A nanobody against a bacterial VOC domain-containing protein

Target, a bacterial VOC domain-containing protein: MTNRKYEYVASCNGHFEIALRVENFQEVDKTYQKLIDFGATSILEPTTEPWGQRTCYISDPEGNLVEIGSFNKD

Starting nanobody, numbered sequentially along its chain: QVQLVESGGGLVRPGGSLRLSCAASGSFLTILIAGWYRQAPGKQRELVARILIGGRANYADSVKGRFTISRDNAKNAVYLQMNSLKPEDTAVYYCNAIINRGNVYEYWGQGTQVTVSS

Computed backbone of the complex, before any changes:
Amino acid sequence: MTNRKYEYVASCNGHFEIALRVENFQEVDKTYQKLIDFGATSILEPTTEPWGQRTCYISDPEGNLVEIGSFNKD
Amino acid sequence: QVQLVESGGGLVRPGGSLRLSCAASGSFLTILIAGWYRQAPGKQRELVARILIGGRANYADSVKGRFTISRDNAKNAVYLQMNSLKPEDTAVYYCNAIINRGNVYEYWGQGTQVTVSS
């Protein structure tokens, strides 16, 4: 069962960022693929960042930034 | 159409500071994600710092506490303040941005050289 936590981050130029926290690195990749399959626009593919987080970024249909991330390696 | 112009690089002694600037040319654009990458000779390009549209920033462990990324949305500009510079920070620094201007595209600057040496 996936644990998710949503965060609203301050907007800029009428756009805002939503952060989706998922359980582990694998869930970052799975969630990314599901959203792409449902028509989200890819901004940055899943990558393990130099600060230890796995992240990806997509854009919703309105142009807002959605981060999907986890610090927990499988 | 959109160009990223970097400036602020140069030669500095260890312990010194530099401030890199990156300006996006054009109107009616929104920087969704911006970052600074660096590449030393013979090494792969690496992400140094990233800042998101709302101002939230992340740093590679090697620069955390010494570098600060920031943005000025009115000027469509992104900055990297580099303090306590070390010889291992010597590299070409590249500005990168994902920009919404009707379409969403990734842009890279041409790079600016930072050299930290006695």

All structures and binding effects described here were inferred by computation, and none was observed in an experiment.

The first trial made two mutations in the starting nanobody, L52→K + V104→I. L52, in CDR2, lay against target E17 and Y57, and V104, in CDR3, rested on target I43. The double mutant was a better predicted binder and became the incumbent, the design on which further trials were built. K52 kept the leucine's contacts, reached target L65 and formed a salt bridge with target E67. I104 stayed on I43, while binder T30 lost touch with target H15. Lysine can offer both a hydrocarbon stem for packing and a charged tip for an acidic neighbour, but the gain could not be assigned to either mutation alone.

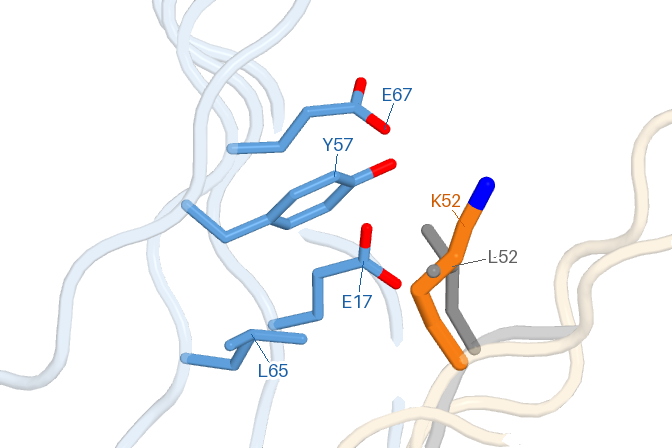
L52→K beside target E17, Y57, L65 and E67, with the old side chain gray, the new one orange and target residues blue. Throughout, dashed lines are the polar contacts of just the one model drawn; some don't hold up in repeat predictions, and the text doesn't count them.

Trial 2 tested N58→E in CDR2, where the asparagine leaned on target W51. The mutation was predicted to be harmful and was dropped. E58 still touched W51, but it placed a negative charge near target E67, and repulsion between the two was a likely cost. Binder R50 also lost its contact with W51, and a new hydrogen bond from binder K52 to target Y57 evidently did not compensate.

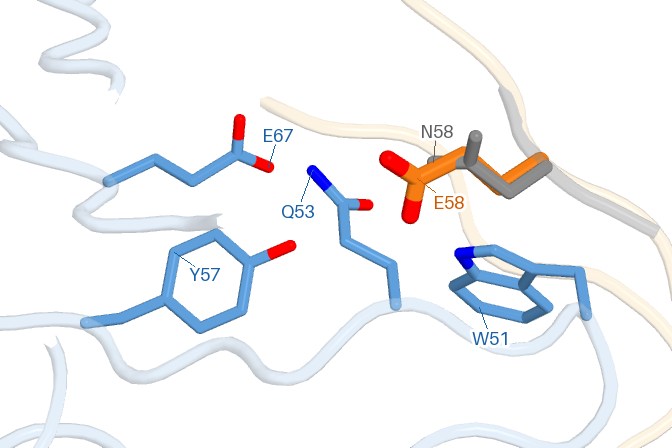
N58→E with target W51, Q53, Y57 and E67.

Trial 3 made K52→I, replacing the lysine that touched target E17, Y57 and L65 and paired with E67. The change was predicted to be harmless, though no real improvement, and the incumbent kept K52. Isoleucine retained the contacts with E17 and Y57 while giving up L65 and the salt bridge. The charge pair therefore seemed dispensable in this setting, perhaps because burying a charge costs much of what pairing it returns.

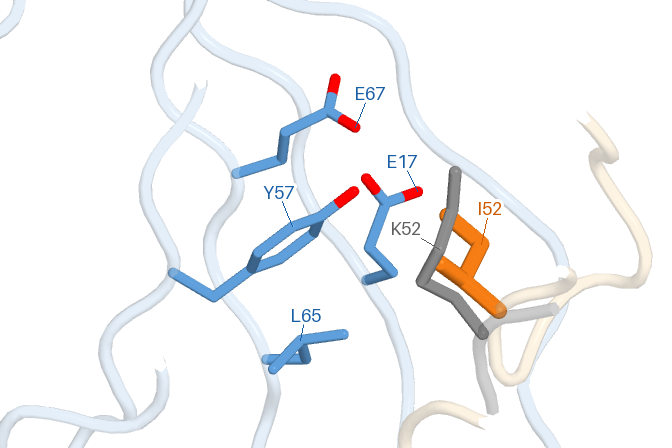
K52→I with target E17, Y57, L65 and E67.

Trial 4 combined I53→F + Y59→W, both in CDR2. I53 sat against target H15 and L65, whereas Y59 only grazed target W51. The result was a poorer predicted binder, and neither mutation was kept. The variant could not be placed reliably on the target, so its contacts were unknown. Either larger ring might have been difficult to accommodate.

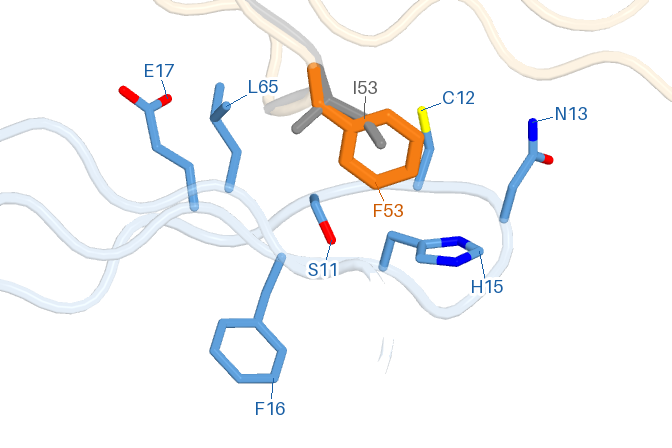
I53→F, laid onto the incumbent's pose, with target S11, C12, N13, H15, F16, E17 and L65.

In trial 5 the mutations were I33→W + Y59→M. I33, in CDR1, met a hydrophobic patch formed by target L44, Y57 and L65, and Y59 lay at the fringe of target W51. This pair was predicted to be very harmful and was discarded. No dependable model of the complex emerged. Crowding of the patch by the bulky tryptophan was a plausible cause, although the loss of Y59 could also have contributed.

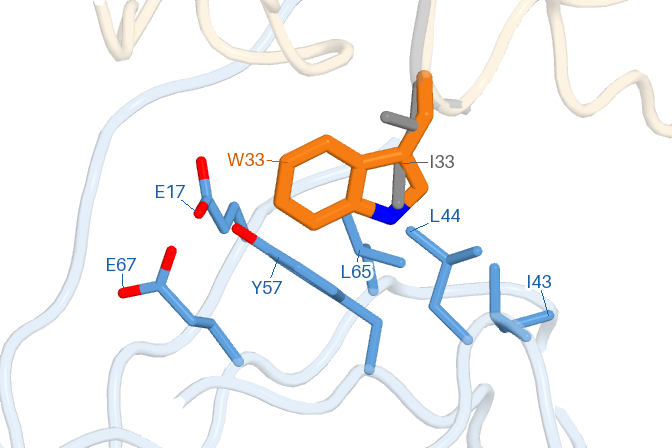
I33→W, laid onto the incumbent's pose, with target E17, I43, L44, Y57, L65 and E67.

Trial 6 introduced G54→L at a CDR2 glycine that brushed target A10 and E17. The mutant was a poorer predicted binder, so the glycine stayed. Its binding geometry was uncertain, but a branched hydrophobic side chain may have been a poor fit so close to the target surface and its acidic E17.

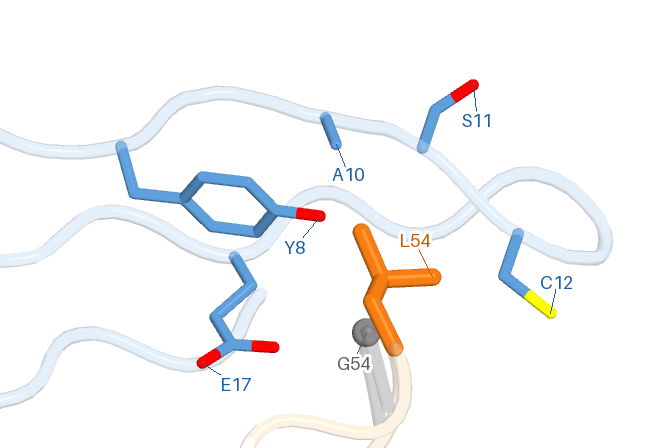
G54→L with target Y8, A10, S11, C12 and E17.

Trial 7 changed two neighbours, I53→V + G54→Y. The isoleucine contacted target H15 and L65, and the glycine lightly touched target A10 and E17. Together the mutations were predicted to be harmful, and the incumbent stood. With no trustworthy placement of the variant, the contacts offered no explanation. The result was consistent with a dislike of large hydrophobic groups at position 54, but shortening residue 53 could equally have mattered.

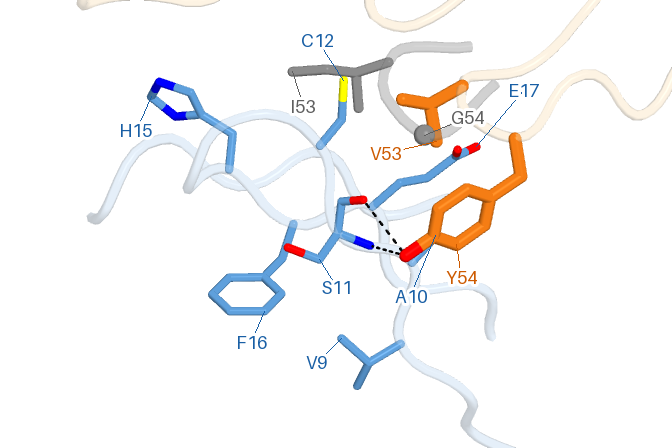
I53→V + G54→Y with target V9, A10, S11, C12, H15, F16 and E17.

Trial 8 tested R50→F. This arginine, at the start of CDR2, formed a salt bridge with target E49 and lay against target W51. The substitution gave a much poorer predicted binder and was set aside, and the orientation of the variant on the target was unresolved. Arginine suits such a site because its flat, positive end can both pair with a carboxylate and rest on an aromatic ring. Phenylalanine could offer only the ring contact, presumably leaving E49 without its partner.

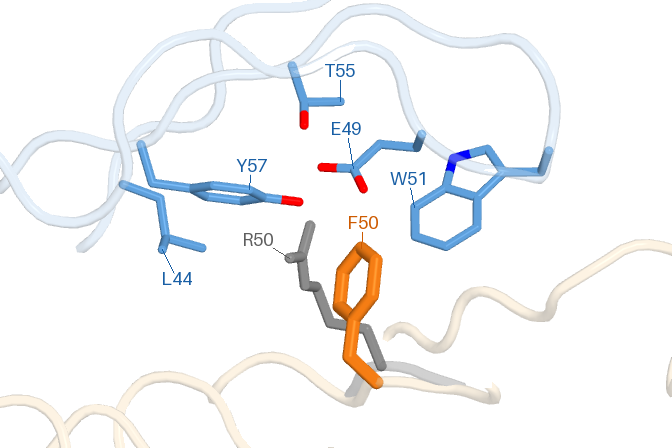
R50→F, laid onto the incumbent's pose, with target L44, E49, W51, T55 and Y57.

Trial 9 paired R50→W + R56→K. R50 engaged target E49 and W51, while R56, also in CDR2, touched target V9 and formed salt bridges with target E17 and E67. The combination was predicted to be severely harmful, and both arginines were retained. Again no credible complex was obtained. Since an aromatic residue at position 50 had already fared badly alone, the tryptophan could have accounted for the result, and little could be learned about lysine at 56.

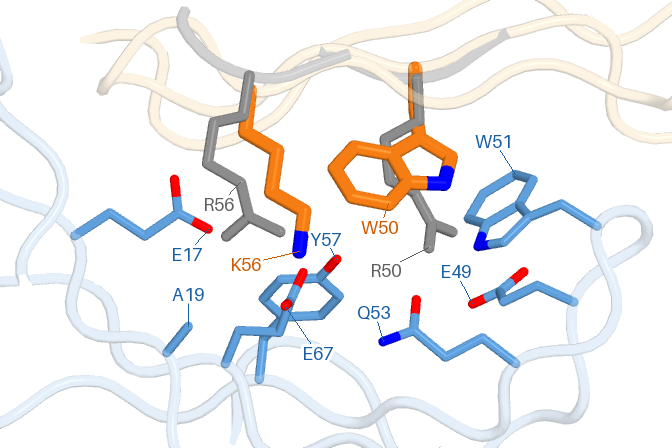
R50→W + R56→K, laid onto the incumbent's pose, with target E17, A19, E49, W51, Q53, Y57 and E67.

Trial 10 made I33→V, removing a methyl group from the CDR1 residue that touched target L44, Y57 and L65. The mutation was predicted to be helpful, and the variant became the incumbent. V33 itself contacted only Y57. Elsewhere, binder T30 gained contacts with target C12 and H15 and a hydrogen bond to target N13, while binder K52 drew away from target Y57 and L65, and binder I53 from L65. The smaller side chain apparently let the nanobody settle differently, bringing CDR1 closer to the target. That reading also fitted the earlier result with tryptophan at this position.

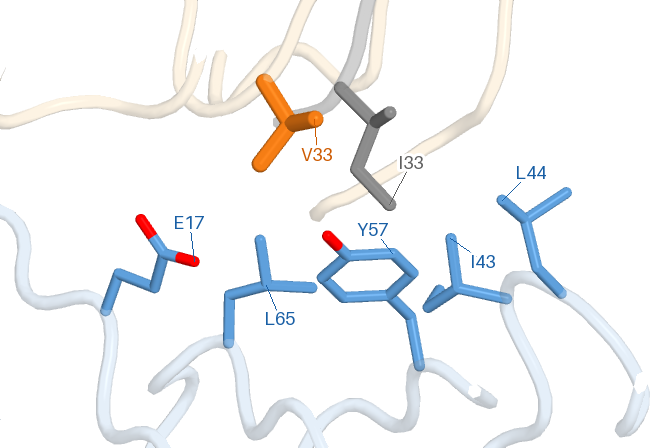
I33→V with target E17, I43, L44, Y57 and L65.

Trial 11 tested R56→S. In the new incumbent, R56 formed a salt bridge with target E7 and lay along target Y8. Serine made the nanobody a poorer predicted binder and was not adopted. S56 had no lasting contact with the target, binder K52 lost a hydrogen bond to Y8, and binder I53 parted from target A10 and E17. The long, charged arginine had probably helped hold the surrounding loop against the target's N-terminal strand.

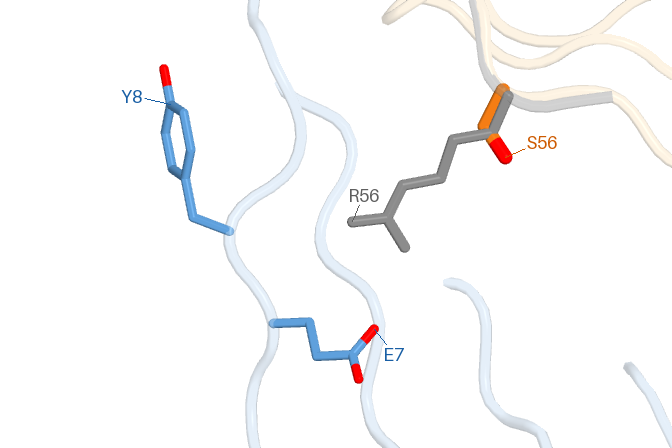
R56→S with target E7 and Y8.

Trial 12 altered CDR3 with I98→Y + E106→Q. I98 was nestled among target I43, L44, Y57 and L65, and E106 touched target L44. The variant was a far poorer predicted binder, and both mutations were rejected. Y98 reached only I43, and Q106 no longer held any consistent contact. Binder K52 also lost its hydrogen bond to target Y8, and binder I104 its contact with target S59. A rigid, polar-tipped ring may have fitted the hydrophobic patch less well than isoleucine, though the two mutations were not tested separately.

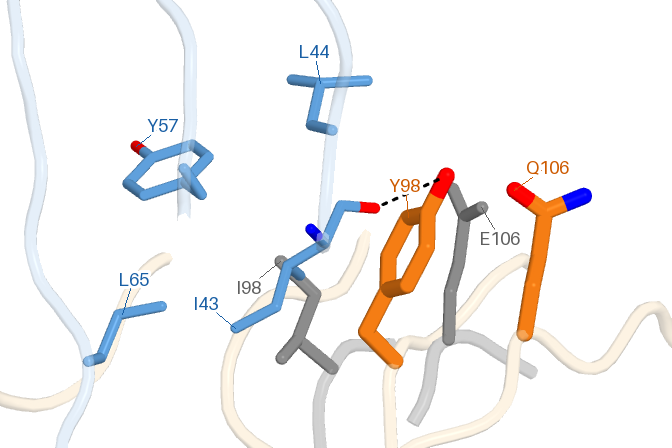
I98→Y + E106→Q with target I43, L44, Y57 and L65.

Trial 13 made K52→Y. By then the lysine was hydrogen-bonded to target Y8, lay against Y8 and E17, and paired with target E67. Tyrosine was predicted to be highly harmful, so K52 remained. The variant had no well-defined position on the target. Because uncharged isoleucine had been tolerated, albeit in an earlier incumbent, the size and shape of the ring seemed a likelier cause than loss of the charge alone.

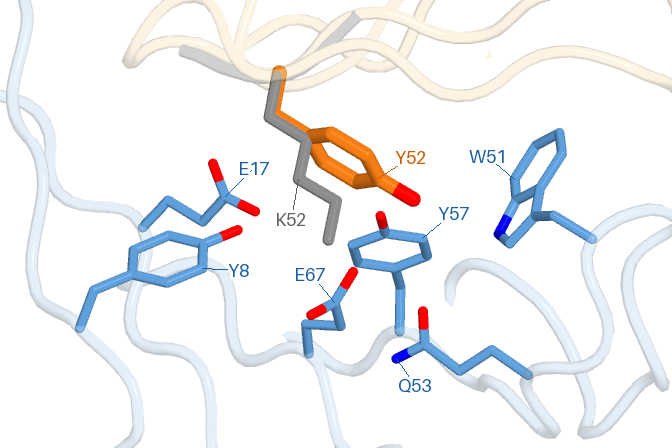
K52→Y, laid onto the incumbent's pose, with target Y8, E17, W51, Q53, Y57 and E67.

Trial 14 introduced Y105→R at a CDR3 position that made no persistent contact with the target. The mutant was a better predicted binder and took over as the incumbent. R105 did not engage the target either, so the contacts did not explain the gain. An effect on loop conformation or a long-range attraction to the acidic target surface was possible, but neither was demonstrated.

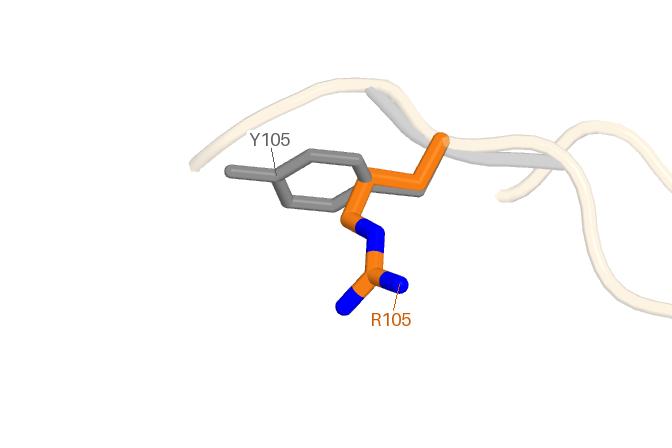
Y105→R, with no target residue close enough to be drawn.

Trial 15 tested G54→N, where the glycine now just skimmed target A10. Predicted binding was essentially unchanged, and the incumbent kept its glycine. N54 made only glancing contact with target Y8 and A10. Glycine was thus not indispensable. Asparagine is polar and adopts many of the backbone conformations that glycine favors, which may explain why it was tolerated where leucine, in an earlier incumbent, was not.

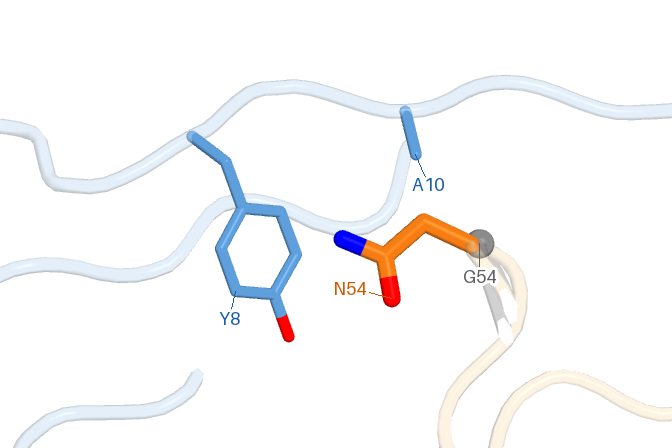
G54→N with target Y8 and A10.

Trial 16 made L32→M in CDR1, where the leucine touched target L65. This mutation was predicted to be helpful and was carried forward. M32 kept the contact with L65 and extended to target H15 and F16. Methionine is longer, unbranched and more flexible than leucine, which probably allowed it to reach these rings without adding width.

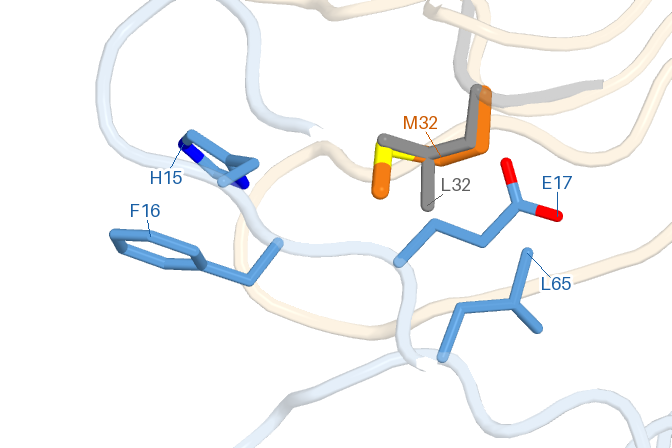
L32→M with target H15, F16, E17 and L65.

That variant was the best design overall. It carried L32→M + I33→V + L52→K + V104→I + Y105→R and was a far better predicted binder than the starting nanobody, with a confidently modelled interface.

Final nanobody: QVQLVESGGGLVRPGGSLRLSCAASGSFLTIMVAGWYRQAPGKQRELVARIKIGGRANYADSVKGRFTISRDNAKNAVYLQMNSLKPEDTAVYYCNAIINRGNIREYWGQGTQVTVSS

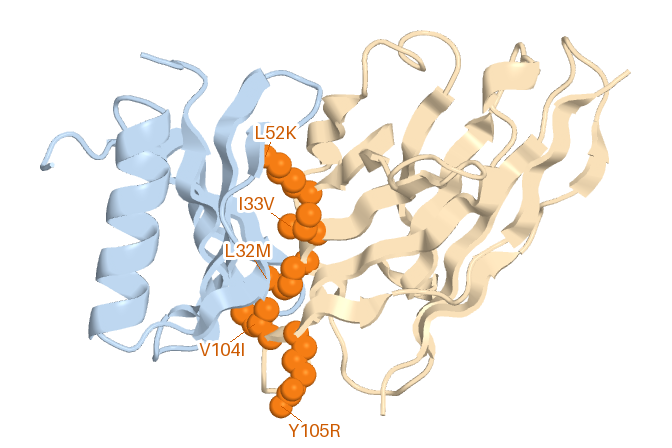
The whole final complex, with the target pale blue, the binder pale orange and the side chains that differ from the start as orange spheres.

Taken together, the predictions favored moderately sized, non-aromatic side chains over the target's hydrophobic patch of I43, L44, Y57 and L65. Binder I98 spanned that patch with I104 beside it, a small valine was preferred at 33, and a flexible methionine at 32 reached on to target H15 and F16. Binder T30 met target C12, N13 and H15, binder N100 hydrogen-bonded to H15, and binder I53 covered target A10 to C12.

Around the patch, the predictions favored long, positive side chains facing the target's glutamates. Binder R50 paired with target E49 and, along with binder N58 and framework residues L47 and A60, contacted the target's P50–W51 loop. Binder R56 paired with target E7, and binder K52 with target E67, although isoleucine had served about as well at 52. Arginine was also preferred to tyrosine at 105, for reasons that remained unclear.

The predictions disfavored an acid at binder position 58, a short serine at 56, leucine at 54, and aromatic rings at 50 and 52. Rings at 33, 53, 54 and 98 were also suspect, but each had been tried only alongside another mutation.